Nanobody variants against an alphaproteobacterial cAMP-binding domain

The surface this nanobody covers is largely helical, made of a stretch near the target's N-terminus and another much later in the chain, with strands and loops alongside. The target is the cAMP-binding domain of CRP or of a regulatory subunit of cAMP-dependent protein kinases, from Alphaproteobacteria. All structures and binding outcomes here are computed, and none is measured.

Target sequence: MAVPHNLALLLKANPFFAGLGDEAIEAIAVLCVSRHLDPGETLFLKGDPGDALYAVRRGQIRIATGSPSGKRLTLNLLGPGDVFGEVALLDGRPRTADAVAVEPTELYTVLRRDFFSLLERRPSVATRLIELLCERIRWMSSQIEERALLPLEARLAHRLVALSEDYGRDLHVSQEELAIFVGASRESVNRQLQNWRRRGWVELSRNCIRVLHPSHLYRSSDDSADTRDSV

Starting nanobody (VHH, 118 residues): QLQLVESGGGLVQAGGSLRLSCTASGSTAYMGWFRQGPGKEREFVASIGWSGGGTNYADSVKGRFTISRDNAKNTLYLQMNSLKSEDTAVYYCAARNDVGLSFLKYHWGKGTRVTVSS

Modelled complex:
């Protein structure tokens, strides 16, 4: 999909924001300003105020958890067309992760102050936004129920395959980050990944997982699910 | 991983109806229909949330098109009535892989062609 040239087109292509309606999207788009980042430049750190929404026009943003020791756990890599920071925009709470440009990056930025001024002028936008957030909560609840029924091997395999389809075979994610994603201990995730490494299905390196044979990972999750069901 | 497959397109006379379907390989919170007419940019048609809330339509299709979904089948529908020649387009199913707060990646189907003859 081609990268939209303005924020309105980008938001209209986003199924969540499309639900606000064209008039609301155009009003939001008028509020945006451009922001440029050099490679390695920090957009925000964990704990910073949640004062803006961002959309990637060009480049790439790494979302990572920072620590006082300087270690980083990559949670996501965001590219053109991706939107982030919408929860912090709405609730104003501190950022839960670091955001750093990994290459020259151009962002559309909407400040929380401007967005809430819009909501005051147009309360129907706020009402519609609440409805959309409720849909997300209902979906998340159903996903939590479904996850509880799958064993770790299946959950981890599905996650790695999905990430590899979205971001390529070289996943810049740590085992700690994966543990959070699948709701398991780091030790359990490491044990499973080492099993797959010995089989040649993945390669493991410093903060990188290379998915060599996605089809084998998918088959392994099916076998594990069948075994769990028969127990 | 999330795969979207559209179907139901075809040739139809103006004033007629068609029903488009999109089957997803997994669950997602929001789904939508987009379309791209000849020589035009892709445009929004309709969107729907998990339980049917958050439904929205482009002004050009309000009252004529109805979006719906069947979560048990992971299937999105678009009922298109009172079709006009300007509705001629390739229709795309779209969904967002809504894994946690940090994963905001779009997935698109290959599209299904709708041609409305006058």
């Amino acid at each position: 999909m081609a990268v939209p040239h303005n924020l309105a087109l980008l938001l209209k292509a986003n199924p969540f924001f499309a639900g606000l309606g064209d008039e609301a999207i155009e009003a939001i788009a008028v509020l945006c300003v451009s922001r440029h980042l050099d490679p390695g430049e920090t957009l925000f750190l964990k704990g910073d105020p949640g004062d803006a929404l961002y959309a990637v026009r060009r480049g790439q943003i790494r979302i990572a958890t920072g620590s006082p020791s300087g270690k980083r756990l990559t949670l996501n890599l965001l590219g053109p067309g991706d939107v982030f920071g919408e929860v912090a925009l709405l609730d104003g709470r501190p950022r839960t992760a670091d955001a750093v440009a990994v290459e020259p990056t151009e962002l559309y930025t909407v400040l929380r102050r401007d967005f809430f001024s819009l909501l005051e002028r147009r309360p129907s936008v706020a009402t519609r936004l609440i409805e959309l957030l409720c849909e997300r909560i209902r979906w998340m609840s159903s996903q939590i129920e479904e996850r509880a029924l799958l064993p770790l091997e299946a959950r981890l395999a599905h996650r790695l395959v999905a990430l590899s389809e979205d971001y390529g075979r070289d996943l810049h994610v740590s085992q700690e980050e994966l543990a959070i994603f699948v709701g398991a201990s780091r030790e359990s995730v490491n044990r499973q990944l080492q099993n797959w490494r010995r089989r040649g299905w993945v390669e493991l390196s410093r903060n990188c997982i290379r998915v060599l044979h996605p089809s084998h990972l998918y088959r392994s999750s099916d076998d594990s699910a069948d075994t769990r069901d028969s127990v | 991983q999330l795969q979207l497959v559209e179907s139901g397109g075809g040739l139809v006379q103006a004033g007629g109806s068609l029903r488009l379907s999109c089957t997803a390989s997994g669950s997602t919170a929001y789904m939508g229909w987009f379309r791209q007419g000849p020589g035009k940019e892709r445009e929004f048609v309709a969107s729907i949330g998990w339980s049917g809330g958050g439904t929205n339509y482009a002004d050009s299709v309000k009252g004529r098109f109805t979006i719906s979904r069947d979560n048990a089948k992971n299937t999105l529908y678009l009922q298109m009535n009172s079709l006009k020649s300007e509705d001629t387009a390739v229709y795309y199913c779209a969904a967002r892989n809504d894994v946690g707060l940090s994963f905001l990646k779009y997935h698109w189907g290959k599209g299904t062609r709708v041609t409305v003859s006058s």

Residues are numbered sequentially along each chain, not by an antibody scheme. In the starting design, binder Y30 lies against target P15, F16, L132 and R136, while binder W50, S51 and G53 hydrogen-bond to target E135. Each mutant is made from and compared with the baseline, meaning the best design so far.

The first mutant combines G54K and K105R. The backbone of binder G54 hydrogen-bonds to target E131, and K105 grazes target D82. Following these mutations, predicted binding is reduced, and neither is kept. No reliable pose emerges, so the contacts cannot say which is responsible, though replacing a flexible glycine is the more drastic change.

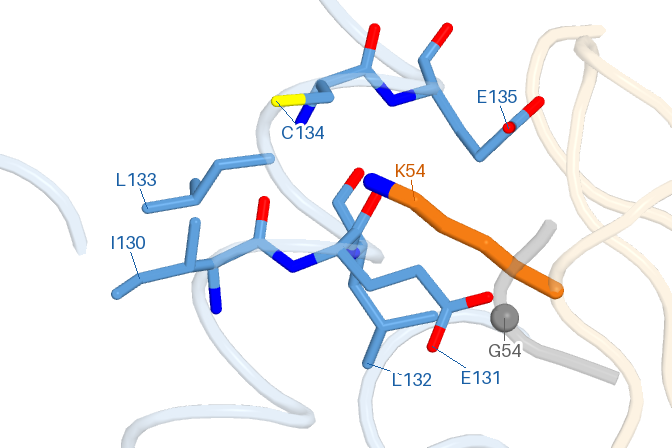
G54K is laid onto the earlier pose near target E131 and E135, with the old side chain gray, the new one orange and target residues blue. These views use one predicted model apiece and draw its polar contacts as dashes; the text follows the consensus of the predictions, so the two can differ.

T28K replaces a binder threonine that only brushes target W139. For binding to the target, the mutation is predicted to be harmful. The mutant cannot be placed with confidence; a long, charged side chain may suit this spot less well than a short, branched one.

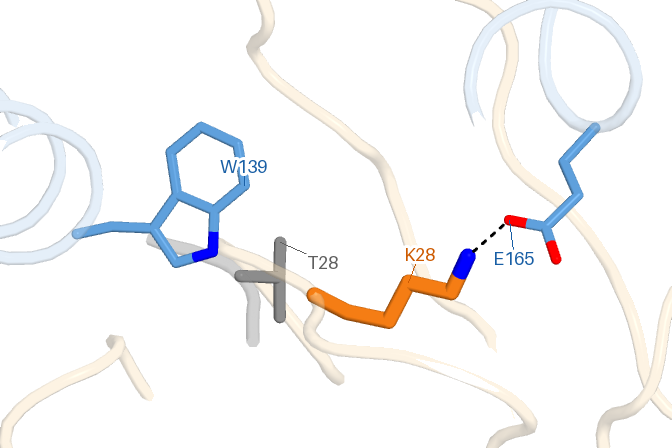
T28K is shown with target W139 and E165.

G49E puts an acid where the binder's glycine makes faint contact with target E135. If it is introduced, binding is expected to weaken. The bound geometry is uncertain, but a glutamate could repel E135 or crowd the binder loop around it.

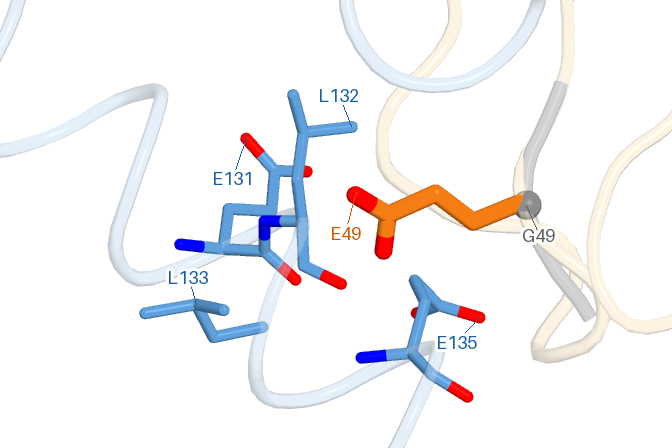
G49E is laid onto the earlier pose beside target E131, L132 and E135.

F103Q exchanges a binder ring that just reaches target N76 for an amide. Per the model, it probably leaves recognition of the target intact. The glutamine rests against N76, suggesting that the ring is dispensable here, but with no clear gain the baseline stays.

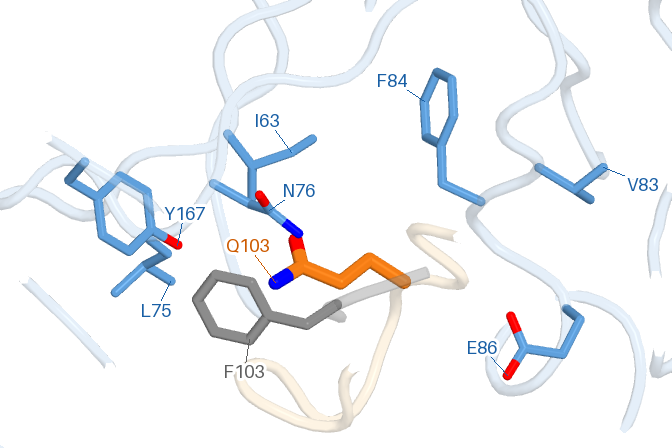
F103Q is shown near target N76, V83 and F84, with the old binder laid onto the new pose.

G52T adds a branched side chain to a binder position at the edge of target E135. Following this mutation, modelled binding is reduced. There is no dependable structure to inspect, though threonine may resist a turn that glycine makes easily.

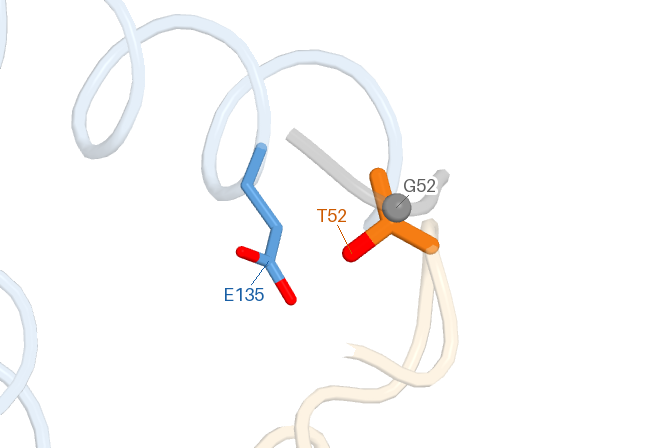
G52T is shown beside target E135.

G53K alters the adjacent binder glycine, whose backbone hydrogen-bonds to target E135. For binding, the change is computed to be harmful, and the pose is unresolved. Lysine might attract a glutamate, so the result suggests that loop shape matters more here than complementary charge.

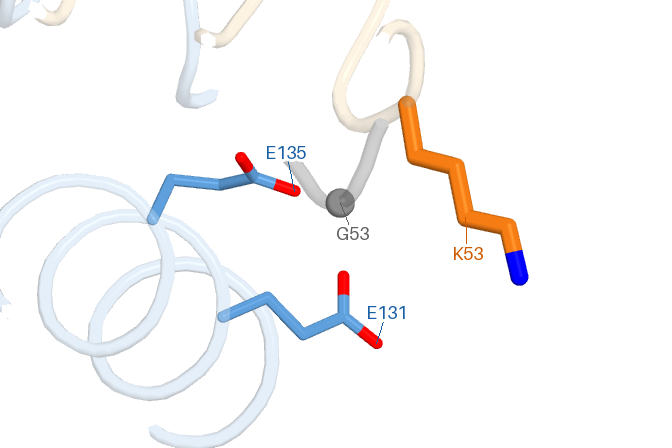
G53K appears with target E131 and E135.

S47V and N56S come together. Binder S47 skims target P15, A18 and G19, while N56 hydrogen-bonds to the backbone of target A18 and leans on G19. If both are introduced, predicted binding stays about the same, so neither is retained. The valine meets P15 and the serine keeps the G19 contact, but the A18 bond disappears, as does one from binder Y30 to the target R136 backbone. Gains and losses may cancel.

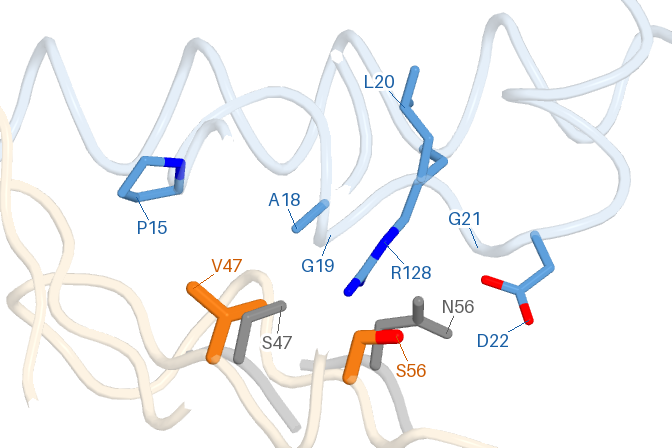
N56S and S47V are shown near target P15, A18 and G19.

N56Y changes the same asparagine and is paired with D98N, at a binder aspartate that forms a salt bridge with target R136 and touches W139. Per the model, the pair probably impairs recognition, leaving the starting design as the baseline. With no trustworthy pose, either the tyrosine's bulk or the loss of the aspartate's charge could be the cause.

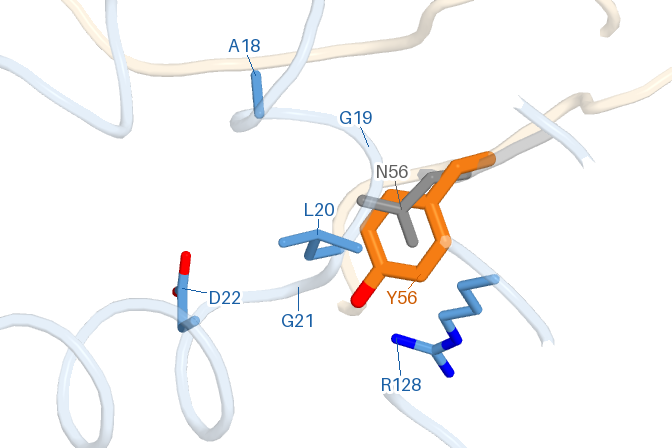
N56Y is shown beside target A18, G19 and D22.

The next mutant carries A29I and R96N. Binder A29 rests on target W139, and binder R96 sits close to the likewise positive target R136. Following these mutations, predicted binding is greatly enhanced, and this mutant becomes the baseline. The isoleucine reaches both R136 and W139, while the asparagine lies against target P15 and hydrogen-bonds to target N14 and the F16 backbone. Binder F34 and A94 also gain contact with P15, and binder L104 with F16, although binder Y30 lets go of R136 and binder Q1 loses its bond to target E165. Relief of repulsion, new hydrogen bonds and fuller packing could all contribute.

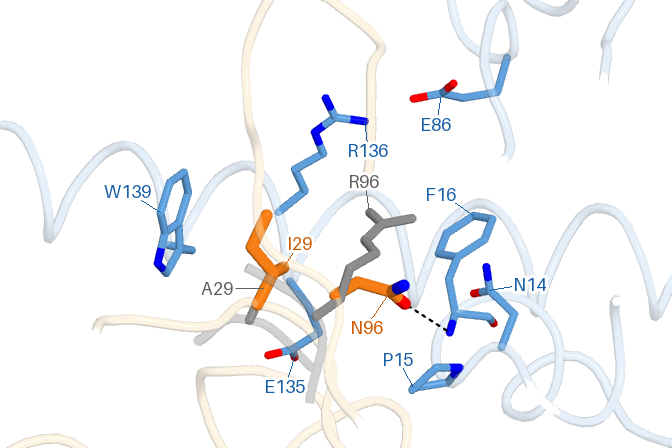
R96N and A29I are shown among target N14, P15, F16, R136 and W139.

G49R and Y106D are made on this new baseline. Binder G49 still only grazes target E135, while Y106 now lies on target G81 and hydrogen-bonds through its backbone to target D82. For binding, the pair is predicted to be very harmful, and it is dropped. No convincing complex results. Arginine may be too large for position 49, and aspartate may be repelled by D82.

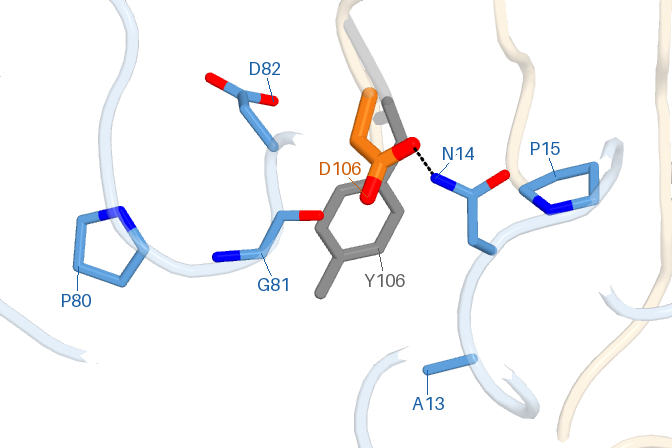
Y106D is shown near target P15, G81 and D82.

G32L with F103G adds one side chain and removes another. Binder G32 scarcely reaches target P15, and F103 in this baseline sits against target I63 and F84. If both are introduced, binding is expected to improve, and both are carried forward. The leucine covers P15, while the new glycine only skirts the target's strands. The binder shifts, bringing its V99 against target R136, W139 and M140, drawing its Y30 off P15 and F16, and breaking a bond from its T55 backbone to target R128. Leucine may fill a gap and glycine may let the long CDR3 loop resettle, but their shares cannot be separated.

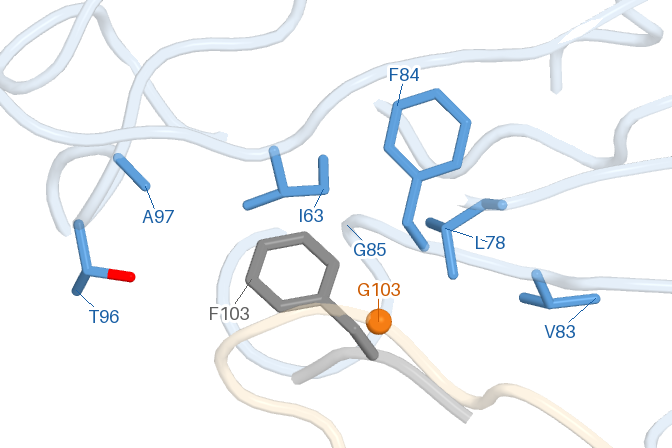
F103G is shown with target I63, L78, V83 and F84.

Y106V shrinks a binder residue that now contacts target P15 and F16, with its backbone bonded to target D82. Per the model, it probably enhances recognition, and it joins the baseline. Valine keeps the D82 bond and fits against target N14 and P15. Binder Y30 returns to P15 and F16, and binder L32 reaches target A13, while binder F34 and W108 leave P15 and binder G54 loses a bond to target R128. The smaller nonpolar side chain seems to let its neighbours seat better.

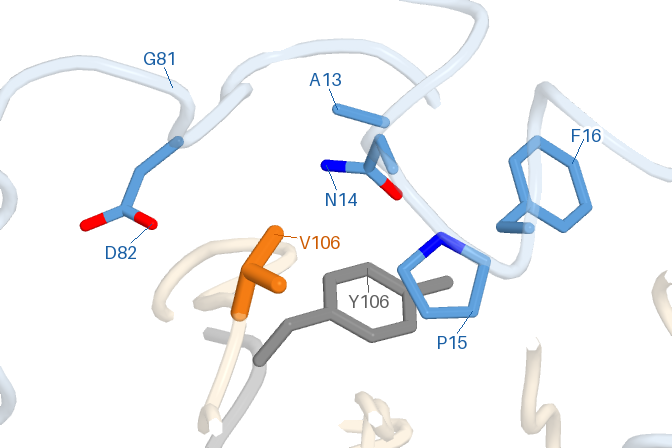
Y106V is shown beside target N14, P15, F16 and D82.

I29F arrives with L32G. Binder I29 lies against target R136 and W139, and L32 against target A13 and P15. Following these mutations, computed binding is sharply reduced, and the baseline stands. The phenylalanine keeps both partners and adds target F16, but the glycine gives up nearly all the leucine's contact. Despite some gains elsewhere, binder Y30 loses its hydrogen bonds to target L132 and R136. A gap at position 32, a ring displacing Y30, or both could explain the drop.

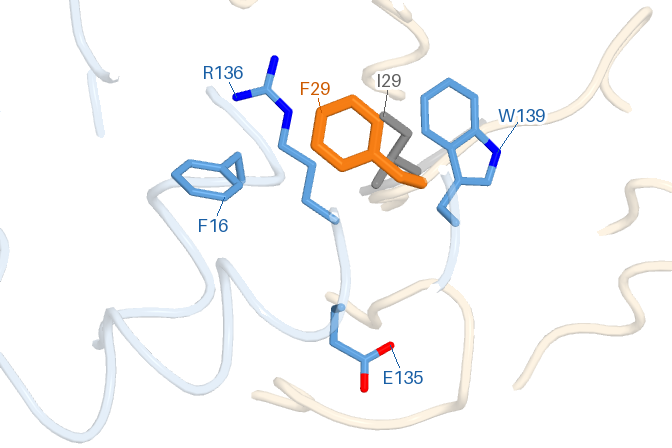
I29F is shown with target F16, R136 and W139.

G100A and L104S both fall in the binder's CDR3. G100 has no steady partner, whereas L104 nestles among target F16, F17, V83 and E86, its backbone bonded to target N14 and V83. For modelled binding, the pair is harmful and is not kept. The alanine merely brushes target V87 and R136, and the serine retains only the backbone pairing with V83. Binder Y30 loses R136, and binder N96 its bond to F16. Emptying a largely hydrophobic site is the likelier cause, though the alanine may contribute.

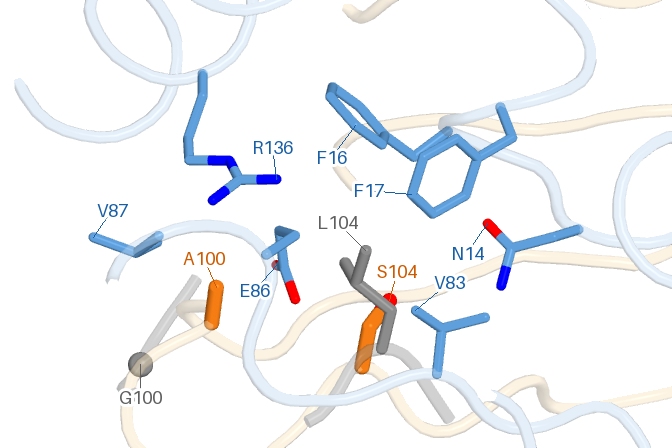
L104S and G100A are shown among target F16, F17, V83, V87 and R136.

G49N and S51D both face target E135, which binder G49 lightly touches and S51 holds through backbone and side chain. If they are introduced, binding is predicted to weaken greatly, so the baseline is unchanged. The asparagine does contact E135, but the aspartate replaces the serine's hydrogen bonds with a nearby negative charge. Binder G53 also loses its bond to E135, and binder Y30 its hold on target R136. Repulsion plausibly disrupts the loop's grip, and added bulk at position 49 may worsen it.

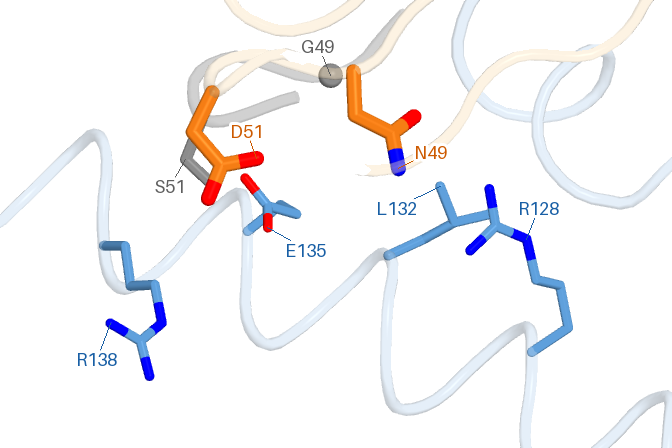
S51D and G49N are shown near target L132, E135 and R138.

Another mutant pairs I29F with V99I. Binder I29 and V99 both rest on target R136 and W139, and V99 also reaches target M140. Per the model, the pair probably impairs recognition severely, and it is set aside. The phenylalanine adds target E135, while the isoleucine at 99 leaves R136 and M140 to sit on W139 and Q143. Binder Y30 again loses its bonds to target L132 and R136. That shared loss casts suspicion on I29F, although it is not tested alone.

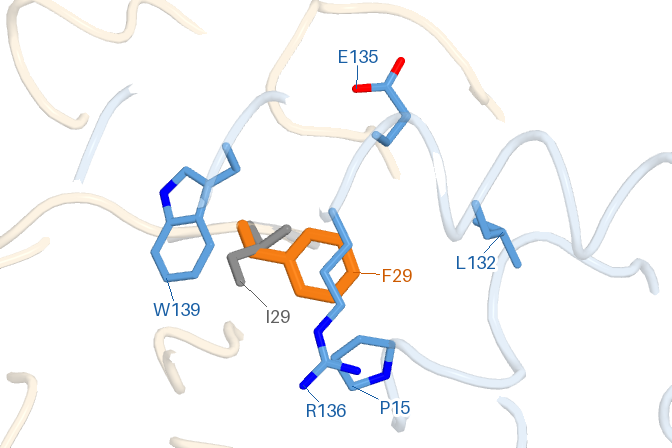
I29F appears beside target L132, E135, R136 and W139.

N96R restores the starting arginine where the binder's asparagine touches target P15 and hydrogen-bonds to the F16 backbone. Following this mutation, predicted binding is greatly reduced, so the asparagine stays. Arginine still touches P15 but lacks the hydrogen bond, and binder Y30 loses its F16 contact and its bond to target R136. This single change isolates position 96 as important, probably because a short, neutral amide fits where a long, positive side chain disturbs its neighbours.

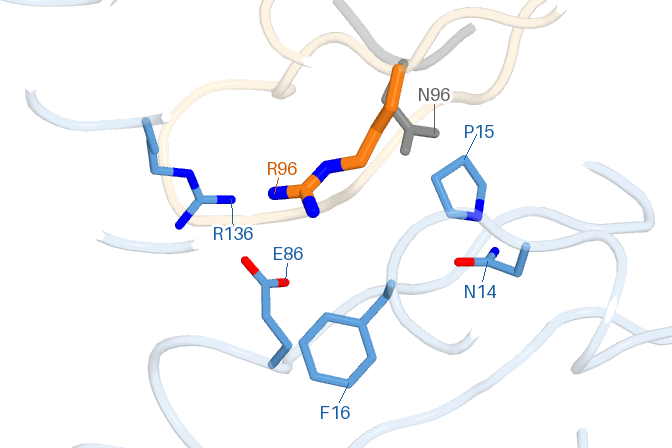
N96R is shown with target N14, P15, F16 and R136.

The best design of the series carries A29I, G32L, R96N, F103G and Y106V. Its predicted binding ranks far above that of the start, and its interface is modelled with confidence.

Final sequence: QLQLVESGGGLVQAGGSLRLSCTASGSTIYMLWFRQGPGKEREFVASIGWSGGGTNYADSVKGRFTISRDNAKNTLYLQMNSLKSEDTAVYYCAANNDVGLSGLKVHWGKGTRVTVSS

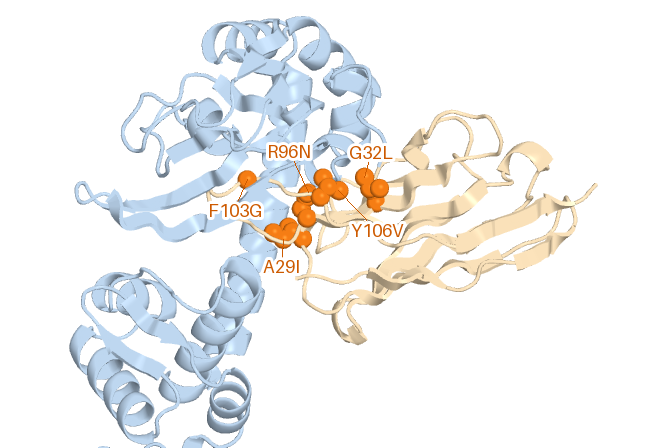
The whole final complex shows the target in pale blue and the binder in pale orange, with side chains that differ from the start as orange spheres.

The predictions favor a binder that surrounds target P15 and F16 with well-fitted, mostly nonpolar side chains: Y30, leucines at 32 and 104, and a compact valine at 106. Among them, binder position 96 is best served by asparagine, which can bond to the target backbone. N96 and V106 have the support of single mutations, while the evidence for I29, L32, G103 and L104 comes from pairs. Against target R136 and W139, the favored residues are the medium-sized aliphatics I29 and V99. Binder position 103 needs no ring, and nearby K105 forms a salt bridge with target D82.

At target E135, the predictions favor leaving the binder's glycine-rich loop from 49 to 54 intact, with W50, S51 and G53 supplying hydrogen bonds. They argue against larger residues at its glycines, acids facing E135, lysine at 28 and arginine at 96, and less directly against phenylalanine at 29, serine at 104 and aspartate at 106. Binder Y30 deserves a check after any change, since every mutant of the best design loses the Y30 hydrogen bond to target R136 and is predicted to bind less well.